# A nanobody against small ribosomal subunit protein bS20

The target was small ribosomal subunit protein bS20: MANSASSRKRARQAVKRNKHNSQIRAKVRTFIKKVTYALEAGNKEQAQNCFTIMQKMLDQAVNKGLIHKNQAARKKSRLNSQIKAL

The starting nanobody, numbered sequentially along its chain, was: EVQLVESGGGLVKPGGSLRLSCAASGFTFSDYAMAWFRQAPGKEREFVSAIDDDDFPFYARSVKGRFTISRDNAKNSLYLQMNSLRAEDTAVYYCAAGDRNSDRISVSDMDYWGQGTLVTVSS

Computed backbone of the complex, before any changes:
């Protein structure tokens, strides 16, 4: 018969991990959107600043296995090219 | 019924200031990115400034440092403080709203528009 204290600990840790991973994914989406908005505004400096933050968050998400490395690389390359064309 | 109602436009001398307001109703204001666009006579409507649902501001290069966008979610209101106004700022200014899930803030991506308020910068 499973130990109920051990089962409760596993449940709490799973909830904590899921919330942490959801926060990471949400931050990534947030900064991808901010880079896109800065590009649409035509503000190269703001787009570069947002891109730097997005890049760190994308790399962090790849390291944690939340985003595939090839997907992250394509997103970075596409957005960087758009910033350079400003 | 969704409504965006702009106010605060008027006649001002170069170097002067105006504060535009946009009162919103009929949707969950805090879920939307809000934006200001403007249209000068004979020109296409152009982006001025936006503020996303995370209160992060964006500015067209031509207005950065002179204009400040803000929002008050408790009052369902959007604001644009315009300082150091120039003749080229003369335009009809439009309030617009785009769903927070939209990845764009262009004219074609806004869900709702106000009627506009005229700003004239003239000696």
């Amino acid at each position: 018969m499973a130990n109920s204290a051990s089962s409760r600990k596993r449940a709490r840790q799973a909830v904590k991990r899921n919330k942490h991973n959801s926060q990471i994914r949400a931050k990534v989406r947030t900064f991808i959107k901010k880079v896109t908005y800065a590009l649409e505004a035509g503000n190269k400096e703001q787009a570069q600043n947002c891109f730097t933050i997005m890049q760190k968050m994308l790399d962090q998400a790849v390291n944690k296995g939340l985003i595939h490395k090839n997907q992250a690389a394509r997103k970075k390359s596409r957005l960087n090219s758009q910033i350079k064309a400003l | 019924e969704v409504q965006l109602v702009e106010s605060g436009g008027g006649l001002v001398k170069p170097g002067g200031s105006l504060r535009l307001s946009c009162a919103a109703s009929g949707f969950t204001f805090s879920d939307y990115a809000m934006a200001w666009f403007r249209q000068a006579p004979g020109k296409e409507r152009e982006f001025v400034s936006a503020i996303d649902d995370d209160d992060f501001p964006f500015y067209a290069r031509s207005v950065k440092g002179r204009f400040t966008i803000s929002r008050d979610n408790a009052k369902n209101s959007l604001y644009l403080q315009m300082n150091s106004l120039r003749a080229e700022d003369t335009a009809v200014y439009y309030c617009a709203a785009g769903d927070r899930n939209s990845d764009r803030i262009s004219v074609s991506d806004m869900d709702y528009w106000g009627q506009g308020t005229l700003v004239t910068v003239s000696s």

Every structure and every effect on binding described here came from computation, not experiment.

## The CDR2 aromatics and neighbouring loops

In step 1, the predicted verdict on introducing Phe56Arg/Phe58Tyr into the binder was a large impairment of binding. In the starting design, the first reference, Phe56 lay against target Lys34 and Cys50, and Phe58 against target Lys34, Tyr37 and Ala38. The variant could not be placed reliably. An arginine beside the target's lysine may have been repelled, but neither change was tested alone.

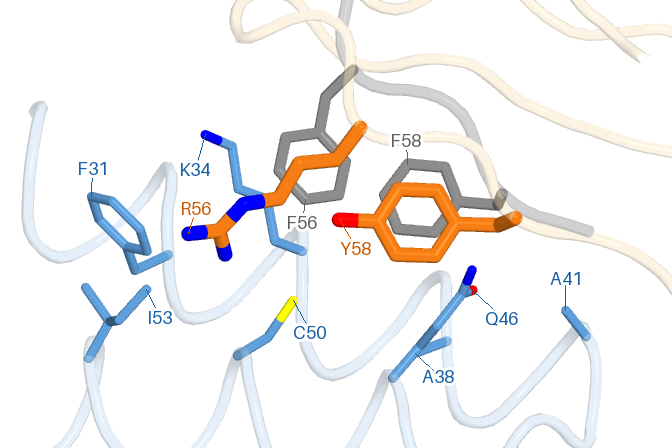
Phe56Arg/Phe58Tyr near target Lys34, Ala38 and Cys50, with old side chains gray, new ones orange and target residues blue. In every panel, a dashed line is a polar contact in that particular model; the text follows the consensus of the predictions, so the two can differ.

Ala33Glu/Phe56Trp/Arg104His, applied in step 2, yielded a binder predicted to be looser. Ala33 in CDR1 had rested on target Tyr37, and Arg104 in CDR3 had formed a salt bridge with target Glu40. With no trustworthy pose, the effects of a new charge at 33, more bulk at 56 and the lost arginine could not be separated.

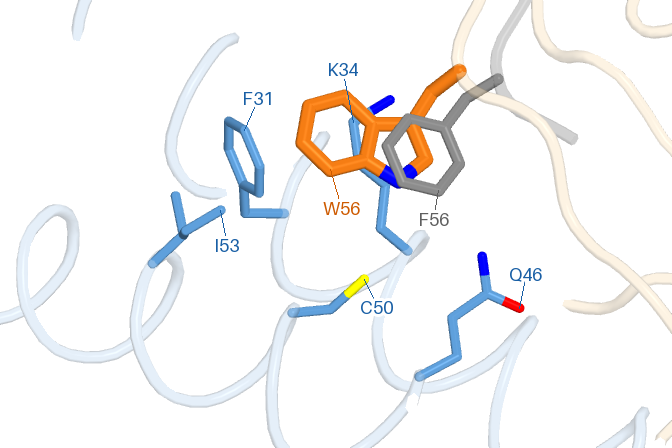
Phe56Trp near target Lys34, Gln46 and Cys50.

The Asp53Leu/Pro57Ala/Ser106Phe variant of step 3 showed far poorer predicted binding. Asp53 had paired with target Lys33, Pro57 had made a backbone hydrogen bond to target Gln46, and Ser106 had only grazed target Glu40. Leucine cannot form that salt bridge, a plausible cost, though no dependable structure emerged.

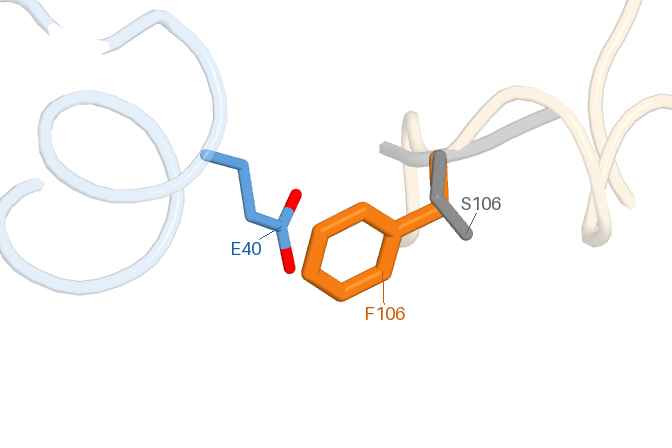
Ser106Phe near target Glu40.

Following Phe58Tyr/Arg100Lys/Ser102Thr in step 4, predicted affinity increased, and this design became the reference. Tyr58 kept the old ring's contacts and also reached target Gln46. Thr102 preserved a backbone hydrogen bond to target Tyr37, whereas Lys100 lost the one to target Lys33, and Phe56 came away from target Lys34. A ring with a polar tip may suit the patch beside the glutamine, but the gain belonged to the three changes together.

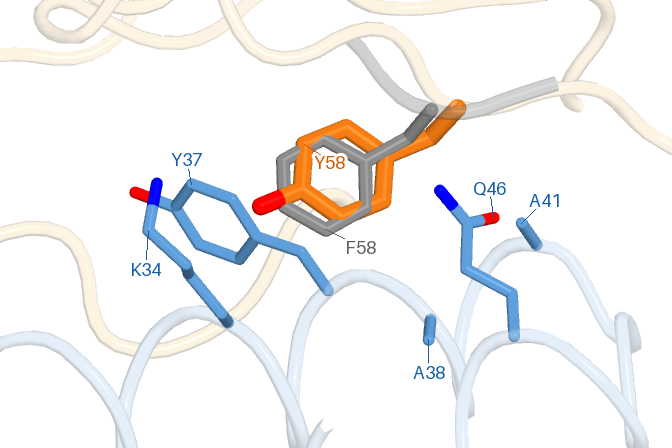
Phe58Tyr among target Lys34, Tyr37, Ala38 and Gln46.

## Around target Tyr37, Glu40 and Gln46

For step 5, the prediction was that Thr102Leu/Asp103Leu/Arg104Tyr greatly weakened binding. This CDR3 stretch had supplied the backbone bond to target Tyr37 and the salt bridge to target Glu40, with Asp103 only brushing the surface. No reliable pose remained, perhaps because the loop had become too bulky and hydrophobic for its partly charged surroundings.

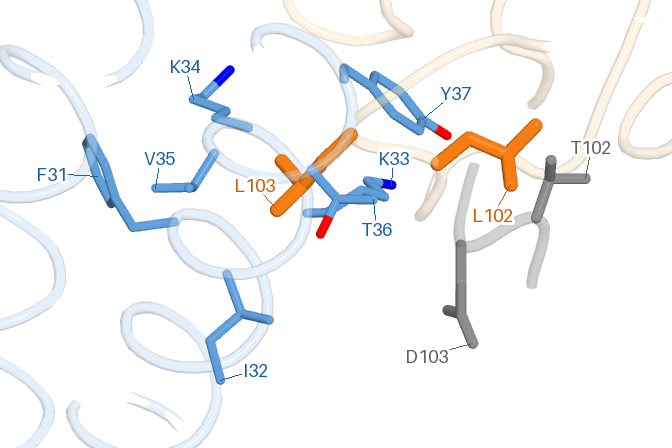
Thr102Leu/Asp103Leu, overlaid on the earlier pose, near target Lys33, Thr36 and Tyr37.

In step 6, the binder bearing Tyr59Trp/Thr102Asp was modelled to engage the target about as tightly as the reference, which was kept. Where Tyr59 had made only glancing contact, Trp59 leaned on target Gln46 and formed a backbone hydrogen bond to target Asn43. Phe56 regained target Lys34, but Tyr58 lost target Gln46, so the shifts may have cancelled. Asp102 retained the bond to target Tyr37, a reminder that backbone bonds can survive a change of side chain.

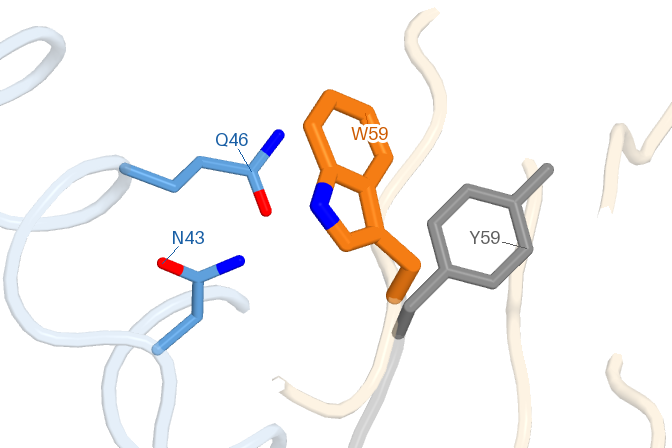
Tyr59Trp beside target Asn43 and Gln46.

When Tyr58Asn/Arg104Ser was introduced in step 7, the computed verdict was severe impairment. Tyr58 had covered target Lys34, Tyr37, Ala38 and Gln46, while Arg104 had held target Glu40. Both replacements were probably too short to cover the same surface, although the variant's position was too uncertain to confirm this.

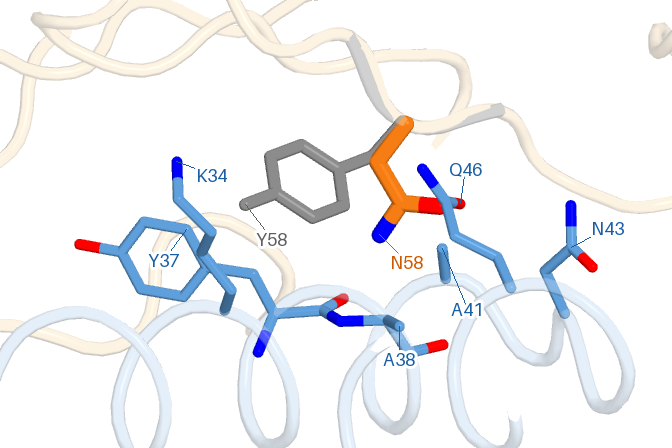
Tyr58Asn, overlaid on the earlier pose, near target Tyr37, Ala38 and Gln46.

Pro57His/Arg104Asp, applied in step 8, yielded a far looser binder in the prediction. Pro57 had bonded through the backbone to target Gln46, and the change at 104 put a negative charge where a positive one had met target Glu40. Repulsion was a reasonable suspect, but there was no credible complex to inspect.

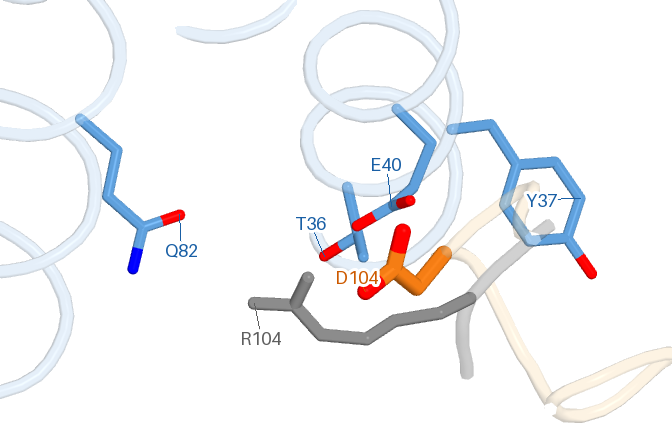
Arg104Asp, overlaid on the earlier pose, near target Thr36, Tyr37 and Glu40.

The Pro57Thr/Asp103Arg variant of step 9 showed essentially unchanged predicted binding and was not adopted. Thr57 kept the backbone bond to target Gln46, so that bond did not require proline. Arg103 merely skimmed target Lys33, Thr36 and Tyr37, which may explain why reversing the charge was tolerated. Phe56 meanwhile traded target Cys50 for Lys34.

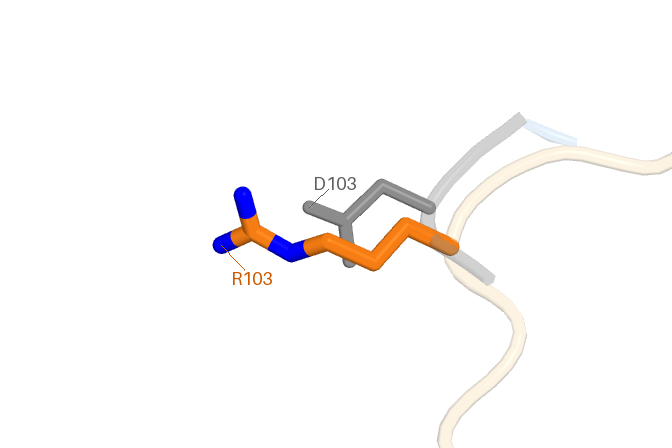
Asp103Arg, with no target residue close enough to be drawn.

After Ala33Val/Thr102Val/Asp103Glu in step 10, computed affinity was roughly maintained, and the reference stood. Both valines settled against target Tyr37, with the backbone bond at 102 intact, while Glu103 stayed peripheral. Phe56 recovered target Lys34 and Tyr58 lost target Gln46. The added packing thus brought no net benefit in this combination.

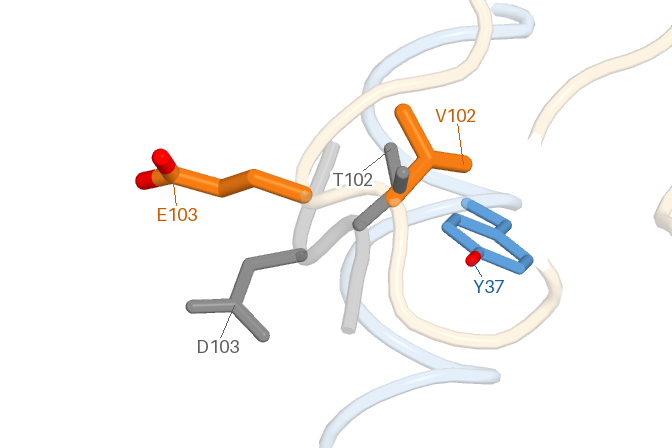
Thr102Val/Asp103Glu near target Tyr37.

## The target's lysines and the rest of their helix

The expectation from step 11 was that Asp53Tyr/Asp54Val/Tyr59Met sharply weakened binding. Asp53 and Asp54 had formed salt bridges with target Lys33 and Lys34 respectively, whereas Tyr59 had scarcely met the target. Removing the acids opposite these lysines seemed the likeliest cause, though the variant found no well-defined position.

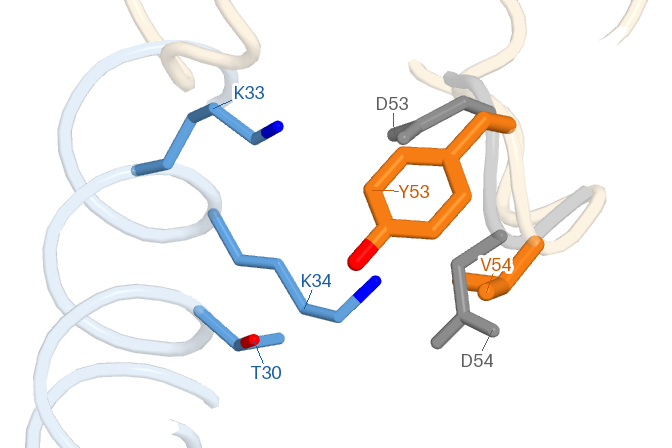
Asp53Tyr/Asp54Val, overlaid on the earlier pose, near target Thr30, Lys33 and Lys34.

In step 12, the binder bearing Phe56Thr/Arg104His was predicted to engage the target more tightly, and it became the reference. Thr56 exchanged the ring's contact with target Cys50 for a hydrogen bond to target Lys34. His104 replaced the salt bridge to target Glu40 with a hydrogen bond and lay against both that residue and target Thr36. Binder Ile105 also gained packing and a backbone bond with target Glu40, while Tyr58 lost target Lys34. Compact hydrogen-bonding side chains may have fitted both sites better. Arg104His had also been part of the loss in step 2, which shows how little a grouped result says about one member.

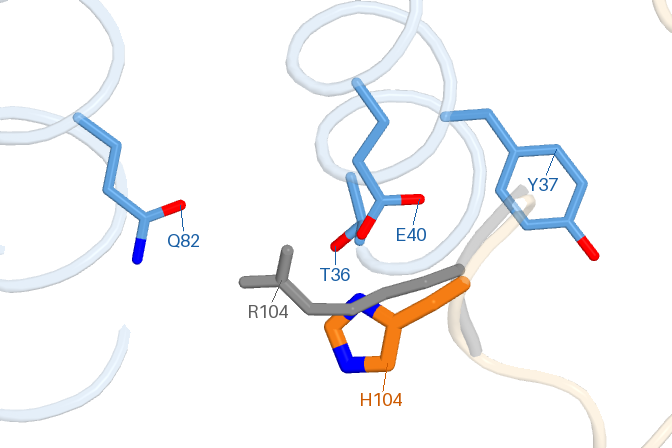
Arg104His near target Thr36, Tyr37 and Glu40.

With Asp54Gln/Thr102Val introduced in step 13, the modelled verdict was a large impairment. No convincing pose was found. Val102 had kept the backbone bond to target Tyr37 in step 10, so suspicion fell on the loss of Asp54's salt bridge to target Lys34. Glutamine can hydrogen-bond to a lysine but cannot balance its charge.

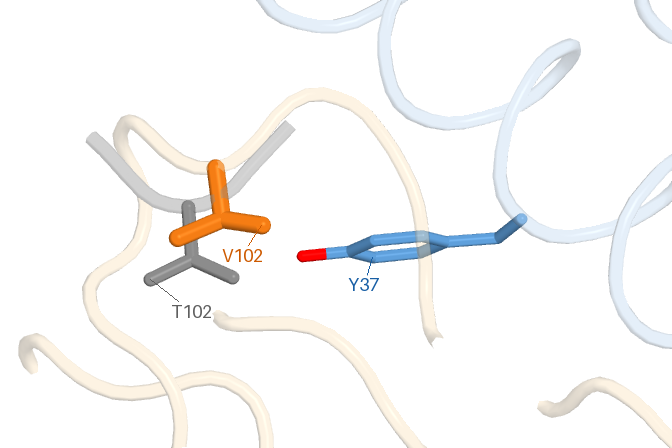
Thr102Val beside target Tyr37.

Ala33Leu/Tyr58Asn/Thr102Leu, applied in step 14, yielded a binder expected to be far looser. All three original residues had contacted target Tyr37. Removing a ring on one side while adding bulk elsewhere may have spoiled the fit around that tyrosine, but the new contacts could not be established.

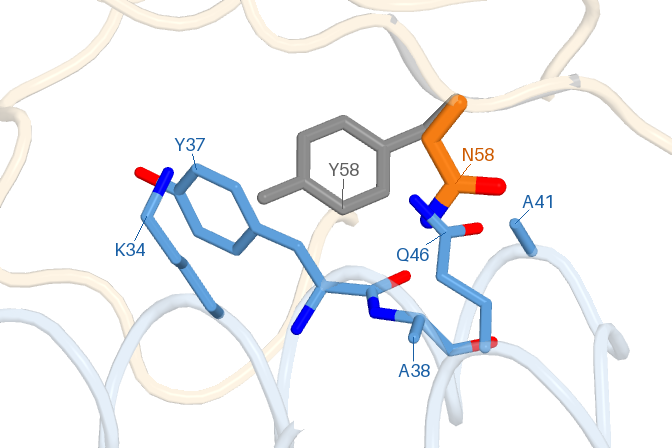
Tyr58Asn, overlaid on the earlier pose, near target Lys34, Tyr37 and Ala38.

The Ala33Val/Ser108Arg variant of step 15 showed better predicted binding and became the reference. Val33 rested on target Tyr37 just as alanine had, and CDR3 position 108 made no lasting target contact before or after. Valine may have filled the space more fully, but it had also been present in the neutral step 10, and the contacts did not explain the gain.

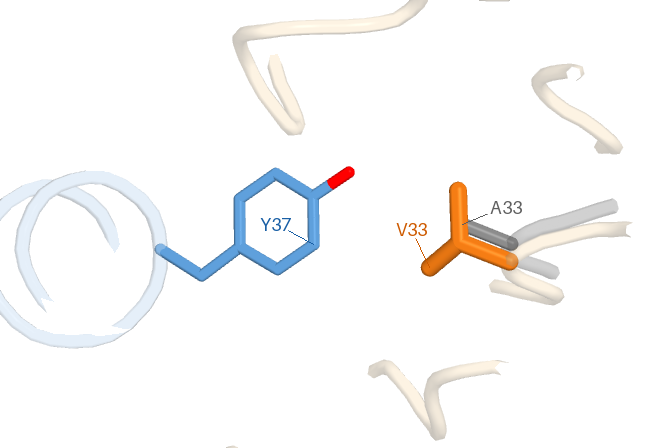
Ala33Val beside target Tyr37.

For step 16, the prediction was that Asp54Asn/Tyr58Asn/Thr102Leu greatly weakened binding. These changes removed the charge facing target Lys34 and the ring against target Tyr37 and Ala38, and enlarged the residue whose backbone bond held that tyrosine. The variant could not be positioned with any certainty. Each change echoed an earlier loss, so none could be singled out.

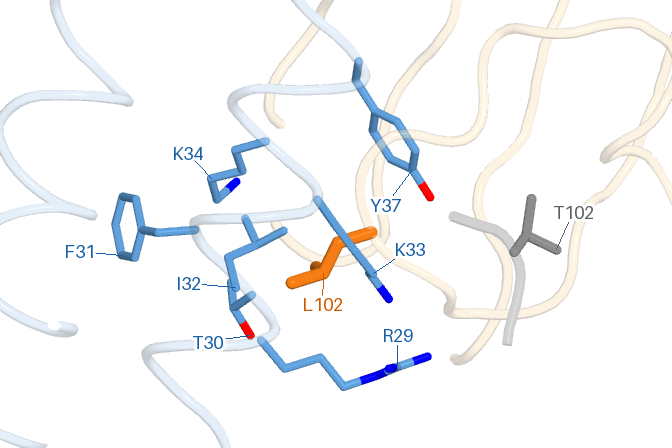
Thr102Leu, overlaid on the earlier pose, near target Lys33, Lys34 and Tyr37.

## The flanks at target Cys50 and Arg29

In step 17, the binder bearing Thr56Tyr/Ser106Asn was modelled to engage the target less tightly than the reference. Tyr56 lay against target Gln46 and Cys50 but gave up the hydrogen bond to target Lys34, while Asn106 gained only a faint contact with target Glu40. Elsewhere, Tyr58 shifted from target Gln46 to Lys34, Tyr59 gained a backbone bond to target Asn43, and Arg61 and His104 lost their packing with target Gly42 and Thr36 respectively. The large ring may have displaced a better overall fit.

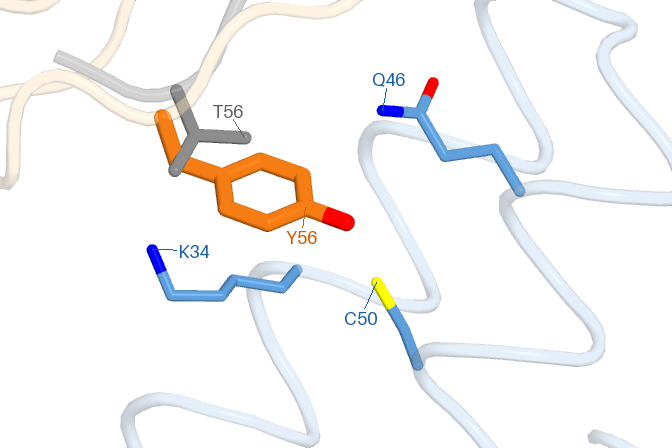
Thr56Tyr near target Lys34, Gln46 and Cys50.

When Asp103Leu/His104Arg was introduced in step 18, the predicted verdict was impairment. In this reference Asp103 formed a salt bridge with target Arg29, which Leu103 exchanged for slight contact with target Thr36 and Tyr37. Arg104 restored the salt bridge to target Glu40 and kept the packing there, yet the pair still lost ground. Asp103 may have mattered more than in step 9, when it had no charged partner, or histidine may simply have fitted better.

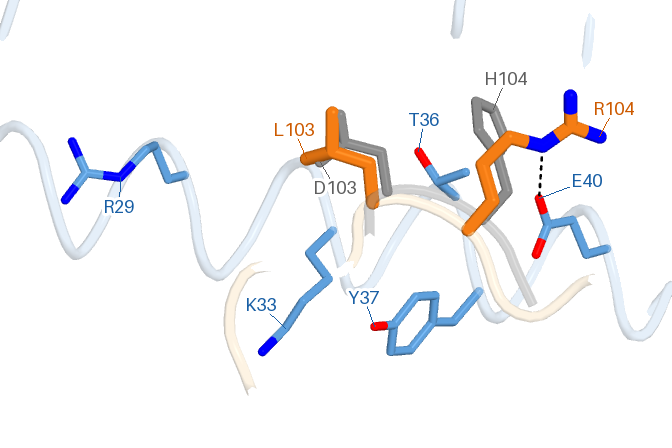
Asp103Leu/His104Arg near target Arg29, Thr36 and Glu40.

## The whole interface

The best design was that of step 15, predicted to bind far better than the start. It carried Ala33Val/Phe56Thr/Phe58Tyr/Arg100Lys/Ser102Thr/Arg104His/Ser108Arg.

Its sequence was: EVQLVESGGGLVKPGGSLRLSCAASGFTFSDYVMAWFRQAPGKEREFVSAIDDDDTPYYARSVKGRFTISRDNAKNSLYLQMNSLRAEDTAVYYCAAGDKNTDHISVRDMDYWGQGTLVTVSS

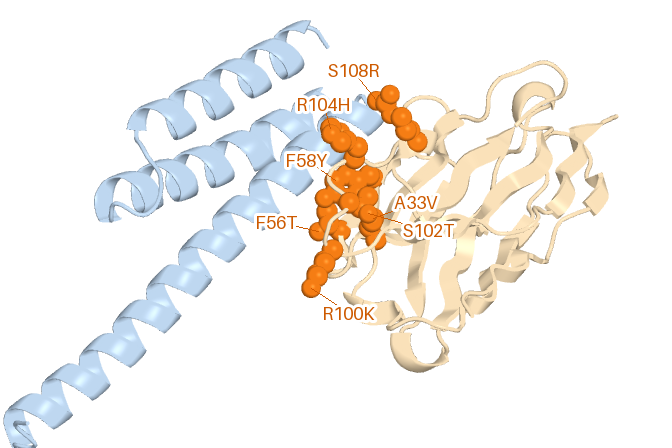
The final complex, with the target pale blue, the binder pale orange and side chains that differ from the start as orange spheres.

This confidently modelled interface centred on target Tyr37, surrounded by binder Val33, Tyr58, Thr102 and Ile105. Here the predictions favored an aromatic ring at 58, a small hydrophobic residue at 33 and a compact one at 102. Framework Phe47 and Arg61 extended the contact to target Ala41 and Gly42, while backbone bonds tied Pro57 to target Gln46 and Lys100 to target Arg29 and Lys33.

Around that centre, the predictions favored acids opposite the target's basic residues: Asp52 and Asp54 for target Lys34 and, less consistently, Asp103 for target Arg29. They also favored the combination of Thr56 and His104, hydrogen-bonded to target Lys34 and Glu40.

What they disfavored was inferred only from grouped changes: removing the acid at binder position 53 or 54, shrinking 58 to asparagine, placing leucine at 102 or leucine or glutamate at 33, and facing target Glu40 with serine, tyrosine or aspartate at 104.